Designing a minibinder against a viral A-type inclusion protein from Cytophagales

We began with this 78-residue minibinder: MRFLRSPENREFLRYFMKYFRMQGGIRNEREFERFFEENEGIEDEEELFELLVREFPNVRDERRVRRAFRRFIRALRQ

Its target was a viral A-type inclusion protein from Cytophagales, possibly a single domain of it: MKIITGVLLVFSLLAGSCQSETKEHSHPDGTTNAAGPVAELEKQVLATHDSVMTQMSELMRLKKVVSTQLEKATDAATKQRGLAVREQLDGADQLMMDWMHEYNGDTLKKLDQAQGLVYLKDQQTKVNTVREAMQKSLADAKRYVD

Structure prediction before any mutation:
Amino acid sequence: MKIITGVLLVFSLLAGSCQSETKEHSHPDGTTNAAGPVAELEKQVLATHDSVMTQMSELMRLKKVVSTQLEKATDAATKQRGLAVREQLDGADQLMMDWMHEYNGDTLKKLDQAQGLVYLKDQQTKVNTVREAMQKSLADAKRYVD
Amino acid sequence: MRFLRSPENREFLRYFMKYFRMQGGIRNEREFERFFEENEGIEDEEELFELLVREFPNVRDERRVRRAFRRFIRALRQ
């Protein structure tokens, strides 16, 4: 674990930038929830999902290419690597599909602000896991096919 | 719907369907598939999108969904 002390003057950067917008953006009329903390965190969660969504065509392409190379592989080591890579791609696909099935905007409507933030922080962790699995599976698959 | 014959296109449709459901557009996959079956032959992506939001008016963020739809349709044409 690395401790980045001097660079974490960035705390003031993160806090200053985010808090400056948050505090200055405490909604003068206070009637629109679209810009509230829950809405802002949901926007971040969905932005991560949208980023993973842009990778789905490459996922589909690599699943096909890896499967084709597995049919041609003649040595056991290459076959074992290809099977592991295909399992990773299938796993990333399943995580994405499961997350999209689980995520529920109607749940947010039923929660108060504190509960909504807890729900969204949990969902943020989950969608970040999807993104990481997607990135790793795509990288390993690209290495395998080239 | 000719584009539903390709495994890749069906997989894209599954992903967009989940996304559209997340945005409040549909409640189940059959509604989404029926829409595309009923609008077979519409080639103009903007016309198709306008019909989609007319059929499913509860979609939360139409501008975001329109961008995702354009990516989806353009991927199907690849």
């Amino acid at each position: 674990m690395k401790i980045i002390t001097g660079v974490l003057l960035v705390f003031s950067l993160l806090a200053g930038s985010c808090q400056s917008e948050t505090k200055e953006h405490s909604h003068p009329d206070g009637t629109t929830n679209a810009a509230g903390p829950v809405a802002e965190l949901e926007k971040q969660v969905l932005a991560t999902h949208d980023s993973v969504m842009t990778q789905m065509s490459e996922l589909m392409r690599l699943k096909k290419v890896v499967s084709t190379q597995l049919e041609k592989a003649t040595d056991a080591a290459t076959k074992q690597r290809g099977l592991a890579v295909r399992e990773q791609l299938d796993g990333a696909d399943q995580l994405m599909m499961d997350w999209m099935h689980e995520y529920n905007g109607d749940t947010l409507k039923k929660l108060d602000q504190a509960q909504g933030l807890v729900y969204l922080k949990d969902q943020q962790t989950k969608v970040n896991t999807v993104r990481e699995a997607m990135q790793k599976s795509l990288a390993d698959a690209k290495r395998y096919v080239d | 719907m000719r584009f539903l014959r390709s495994p890749e296109n069906r997989e894209f449709l599954r992903y967009f369907m989940k996304y559209f459901r997340m945005q409040g557009g549909i409640r189940n996959e059959r509604e989404f598939e029926r829409f595309f079956e009923e609008n077979e032959g519409i080639e103009d992506e903007e016309e198709l999108f306008e019909l989609l939001v007319r059929e499913f008016p509860n979609v939360r963020d139409e501008r975001r969904v329109r961008r995702a739809f354009r990516r989806f349709i353009r991927a199907l044409r690849q």

The binder's first helix laid F12, Y15, K18, Y19 and M22 along a methionine-rich face of the target. From its fourth helix, R64 paired with target D50 and R71 rested on target T54. All structures and outcomes here were computed, not measured, with binding changes reflecting how a structure predictor rated each interface.

1. We first changed E to S at position 8, and predicted binding stayed about the same. The glutamate had formed a salt bridge with target K64, which serine only brushed, so that bridge seemed dispensable. The starting sequence remained our working design.

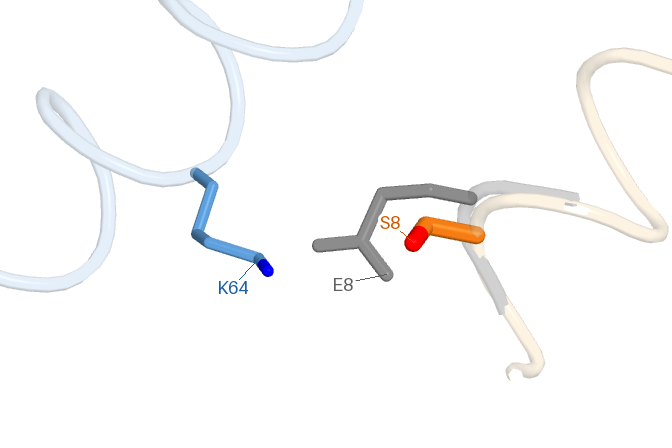
E (gray) to S (orange) at position 8, with target K64 in blue. Here and below, any dashes link polar atoms that lie close in one sampled model; the description keeps to bonds found in a majority of the models.

2. M to N at position 22 left predicted affinity essentially unchanged. Methionine had nestled against target H49, W99, M100 and Y103, while asparagine merely grazed M97. The binder also sat differently, making the local effect hard to judge, and we kept methionine.

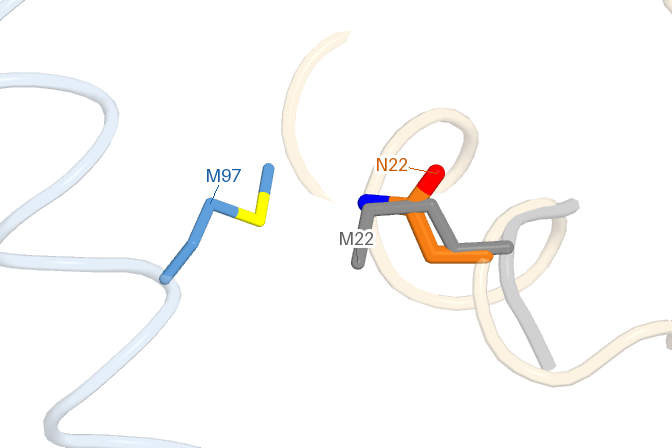
M to N at position 22, overlaid near target M97.

3. With Y to E at position 15, predicted binding was far weaker. Tyrosine had lain among target M53, M56, M60 and M97 and hydrogen-bonded to D93. The mutant could not be placed reliably, perhaps because a negative charge suited neither the oily methionines nor the nearby aspartate.

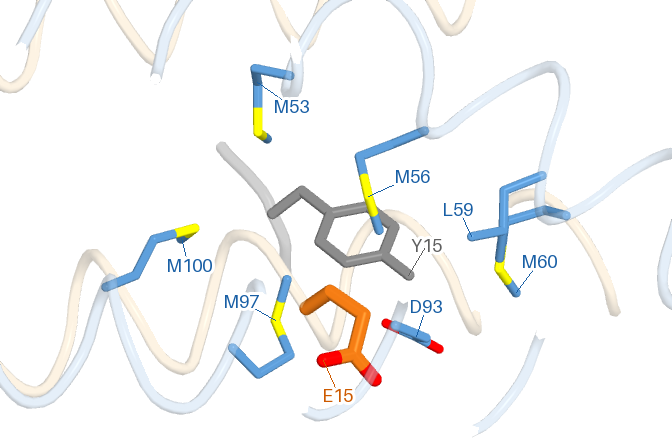
Y to E at position 15, with target M53, M56, M60, D93 and M97.

4. Y to I at position 15 increased predicted affinity. Isoleucine kept all four methionine contacts without the hydrogen bond, suggesting that nonpolar packing was what mattered here. Elsewhere, binder R14 gained a salt bridge to target D93, while binder E11 lost its bridge to target K63. This became the working design.

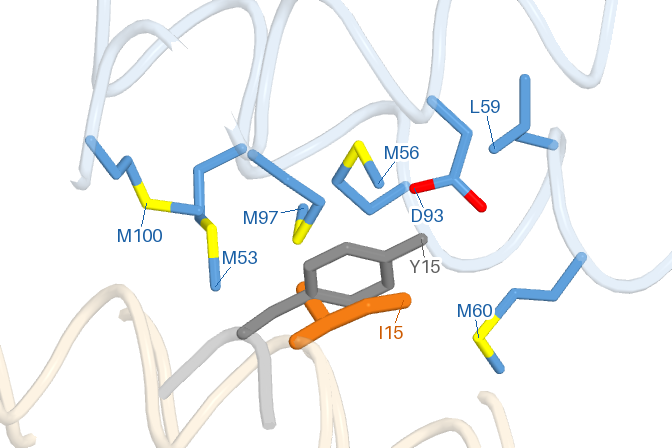
Y to I at position 15, among target M53, M56, M60 and M97.

5. Changing Y to L at position 19 made little difference to predicted binding. Tyrosine had touched target H49, M53 and M100, and leucine retained only M53. The binder shifted and its R21 reached target H101, possibly compensating. We did not keep the mutation.

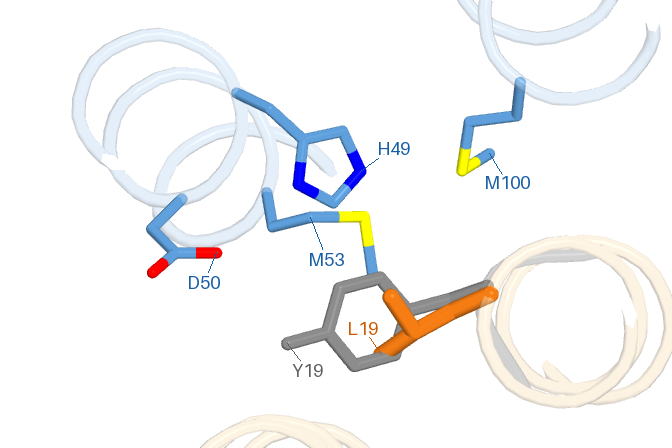
Y to L at position 19, beside target H49, M53 and M100.

6. R to L at position 71 was predicted to destabilize the complex severely. Arginine had only skimmed target T54 in the working design, yet with leucine no dependable arrangement emerged. That faint contact did not explain so large a loss.

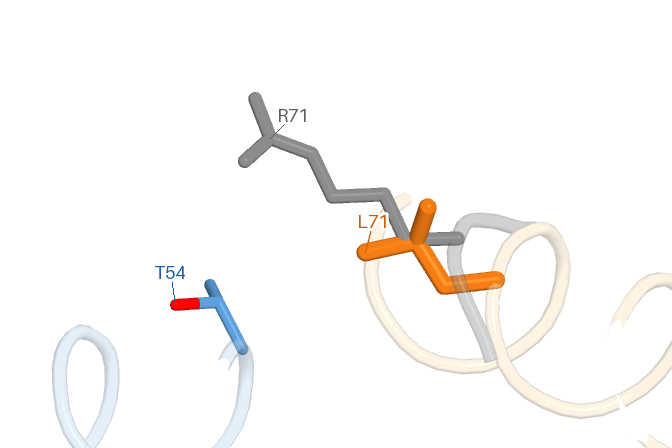
R to L at position 71, overlaid near target T54.

7. Predicted affinity, after R to K at position 64, decreased. Lysine preserved the salt bridge to target D50 but lost arginine's packing against L46 and D50. Positive charge alone apparently could not replace the longer arginine with its broad, flat tip.

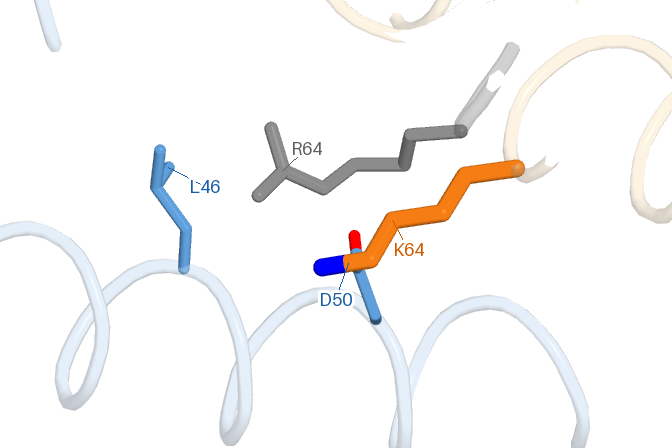
R to K at position 64, with target L46 and D50.

8. The next design changed Y to F at position 19, and predicted binding was stronger. The ring still met target H49, M53 and M100, and binder R71 settled back onto target T54. Removing the hydroxyl probably suited these largely nonpolar surroundings. We carried F19 forward alongside I15.

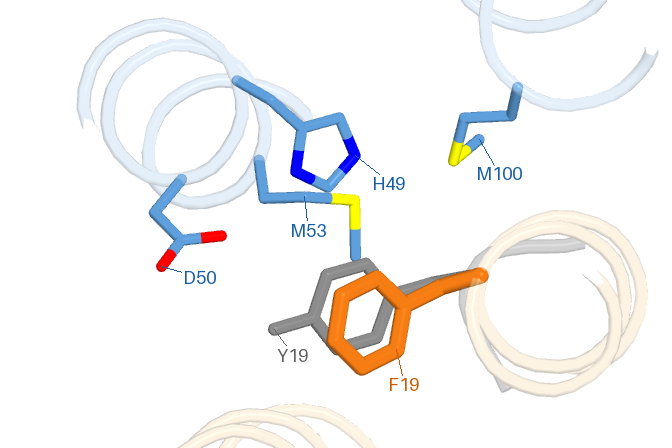
Y to F at position 19, beside target H49, M53 and M100.

9. K to R at position 18 left predicted binding roughly level. Lysine had leaned on target M97 and M100; arginine hydrogen-bonded to the M97 backbone and lay against M100 and H101. The new contacts brought no clear benefit, so the working design kept lysine.

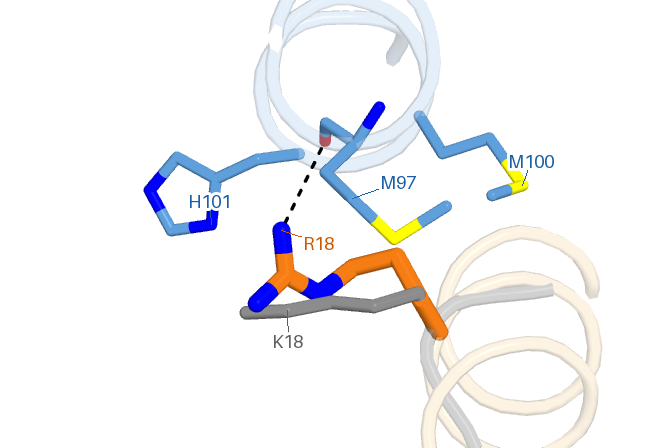
K to R at position 18, with target M97, M100 and H101.

10. Together, F to W at position 12 and R to F at position 64 sharply decreased predicted affinity. The binder shifted, moving position 12 from target S57 and M60 to T54 and S57. Binder F64 reached target L46, H49, W99 and Y103 but could not bridge to D50. Either the lost charge pair or the bulkier tryptophan could have been responsible.

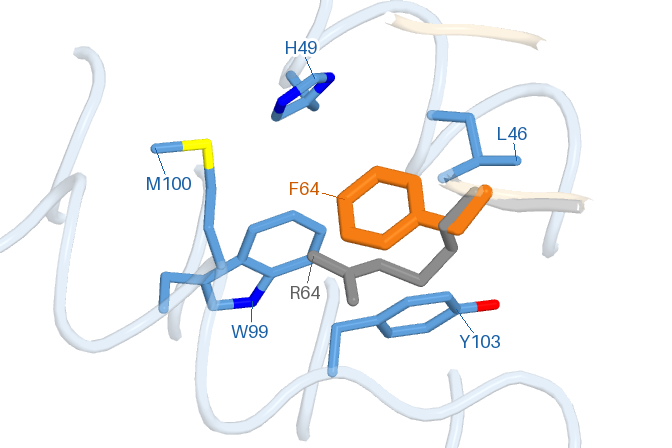
R to F at position 64, overlaid near target L46, H49, W99 and Y103.

11. We then combined E to A at position 11 with M to Q at position 22, and predicted binding was much weaker. Binder E11 had contacted target M60, and binder M22 the cluster around target W99. With both replaced, the binder found no convincing placement, and we could not separate their effects.

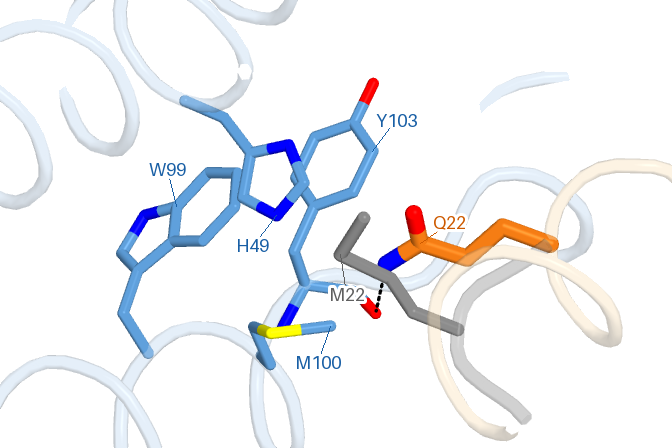
M to Q at position 22, with target H49, W99, M100 and Y103.

12. K to Y at position 18 plus R to I at position 64 was predicted to destabilize the complex greatly. Lysine had rested on target M97 and M100, and arginine had paired with target D50; the new side chains' contacts were uncertain. Losing that salt bridge was a plausible cause, though tyrosine may also have contributed.

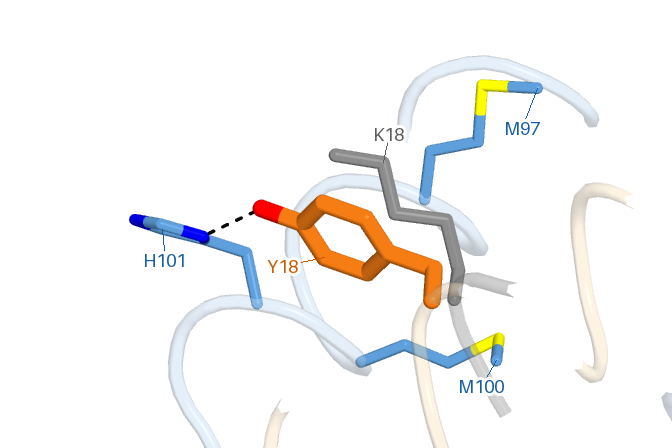
K to Y at position 18, near target M97, M100 and H101.

13. Pairing K to R at position 18 with A to L at position 68 increased predicted affinity. Arginine again added the hydrogen bond to the target's M97 backbone, and leucine reached target D50, where alanine had made no steady contact. Binder F72 gained target M56, while binder F12 left target S57 and M60. Since arginine alone had changed little, the gain probably came from leucine or the combination. Both entered the working design.

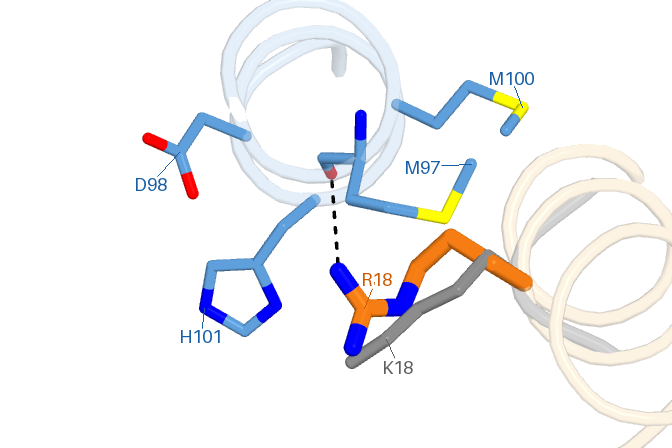
K to R at position 18, with target M97, D98, M100 and H101.

14. For L to T at position 76, predicted binding hardly moved. Both side chains made only glancing contact with target M60, consistent with a tolerant spot at the edge of the interface. Leucine stayed.

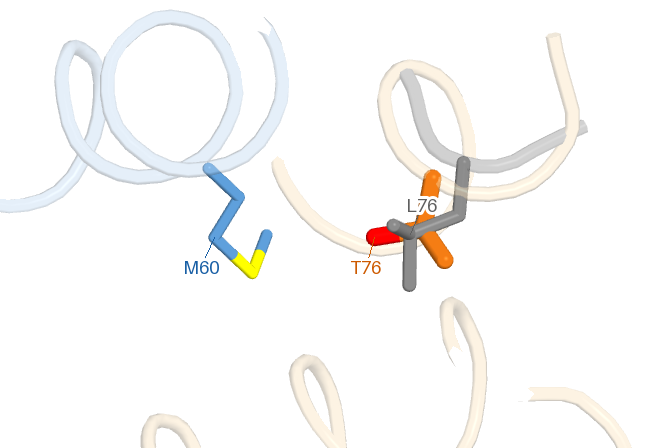
L to T at position 76, near target M60.

15. A design with R to E at position 18 and R to L at position 71 had far weaker predicted binding. The arginines had engaged the target's M97, M100 and H101 patch and its T54, respectively, and the mutant had no trustworthy placement. The charge reversal may have hurt, but the leucine mutation had already been damaging alone.

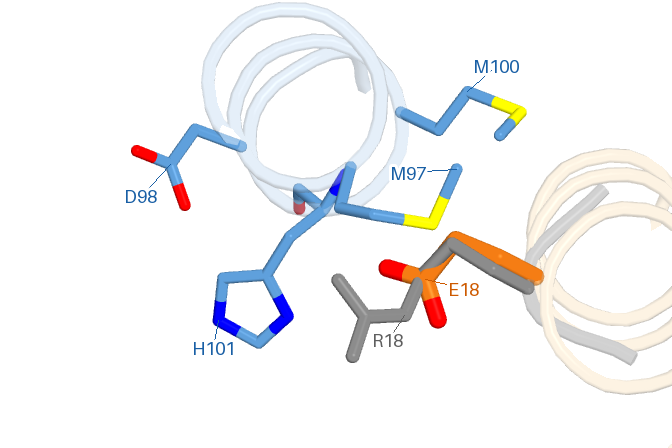
R to E at position 18, overlaid near target M97, D98, M100 and H101.

16. R to L at position 71, now made alone on the updated working design, decreased predicted affinity steeply. Arginine had rested on target T54, whereas leucine met target F11 and D50 with the binder docked differently. An exposed greasy side chain may have favored a competing arrangement.

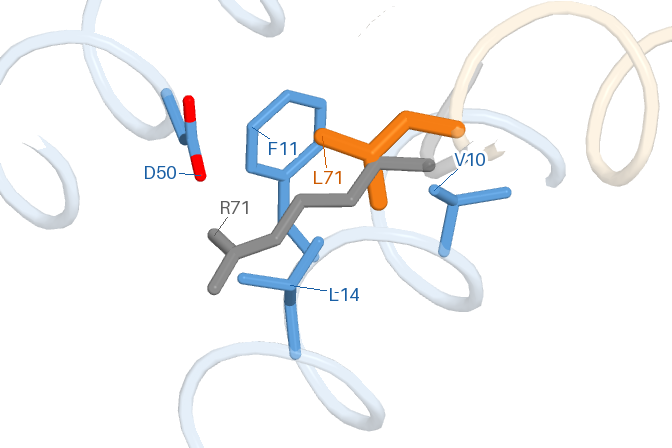
R to L at position 71, overlaid near target V10, F11, L14 and D50.

The best overall was design 13, carrying I15, R18, F19 and L68, with predicted binding far stronger than at the start and a confidently modelled interface. Its sequence was: MRFLRSPENREFLRIFMRFFRMQGGIRNEREFERFFEENEGIEDEEELFELLVREFPNVRDERRVRRLFRRFIRALRQ

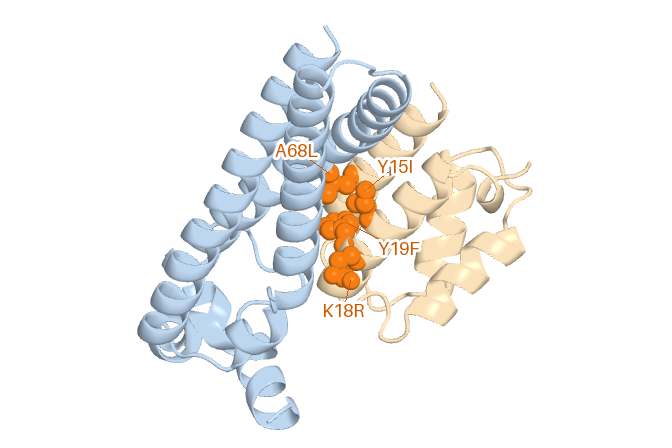
The final complex, with the target pale blue, the binder pale orange and the mutated side chains as orange spheres.

So what did this target want? The predictions favored nonpolar side chains against its methionine-rich face, particularly isoleucine at binder position 15 and phenylalanine at 19, with binder M22 covering the neighboring aromatic cluster. On the binder's fourth helix, they favored arginine at 64 to both pair and pack with target D50, arginine at 71 beside target T54, and leucine at 68, tested only together with arginine at 18 on the first helix.

Binder positions 8 and 76 tolerated small polar residues. The predictions argued against an acid at 15, lysine at 64 and leucine at 71, and against both double mutations that removed the salt bridge to target D50.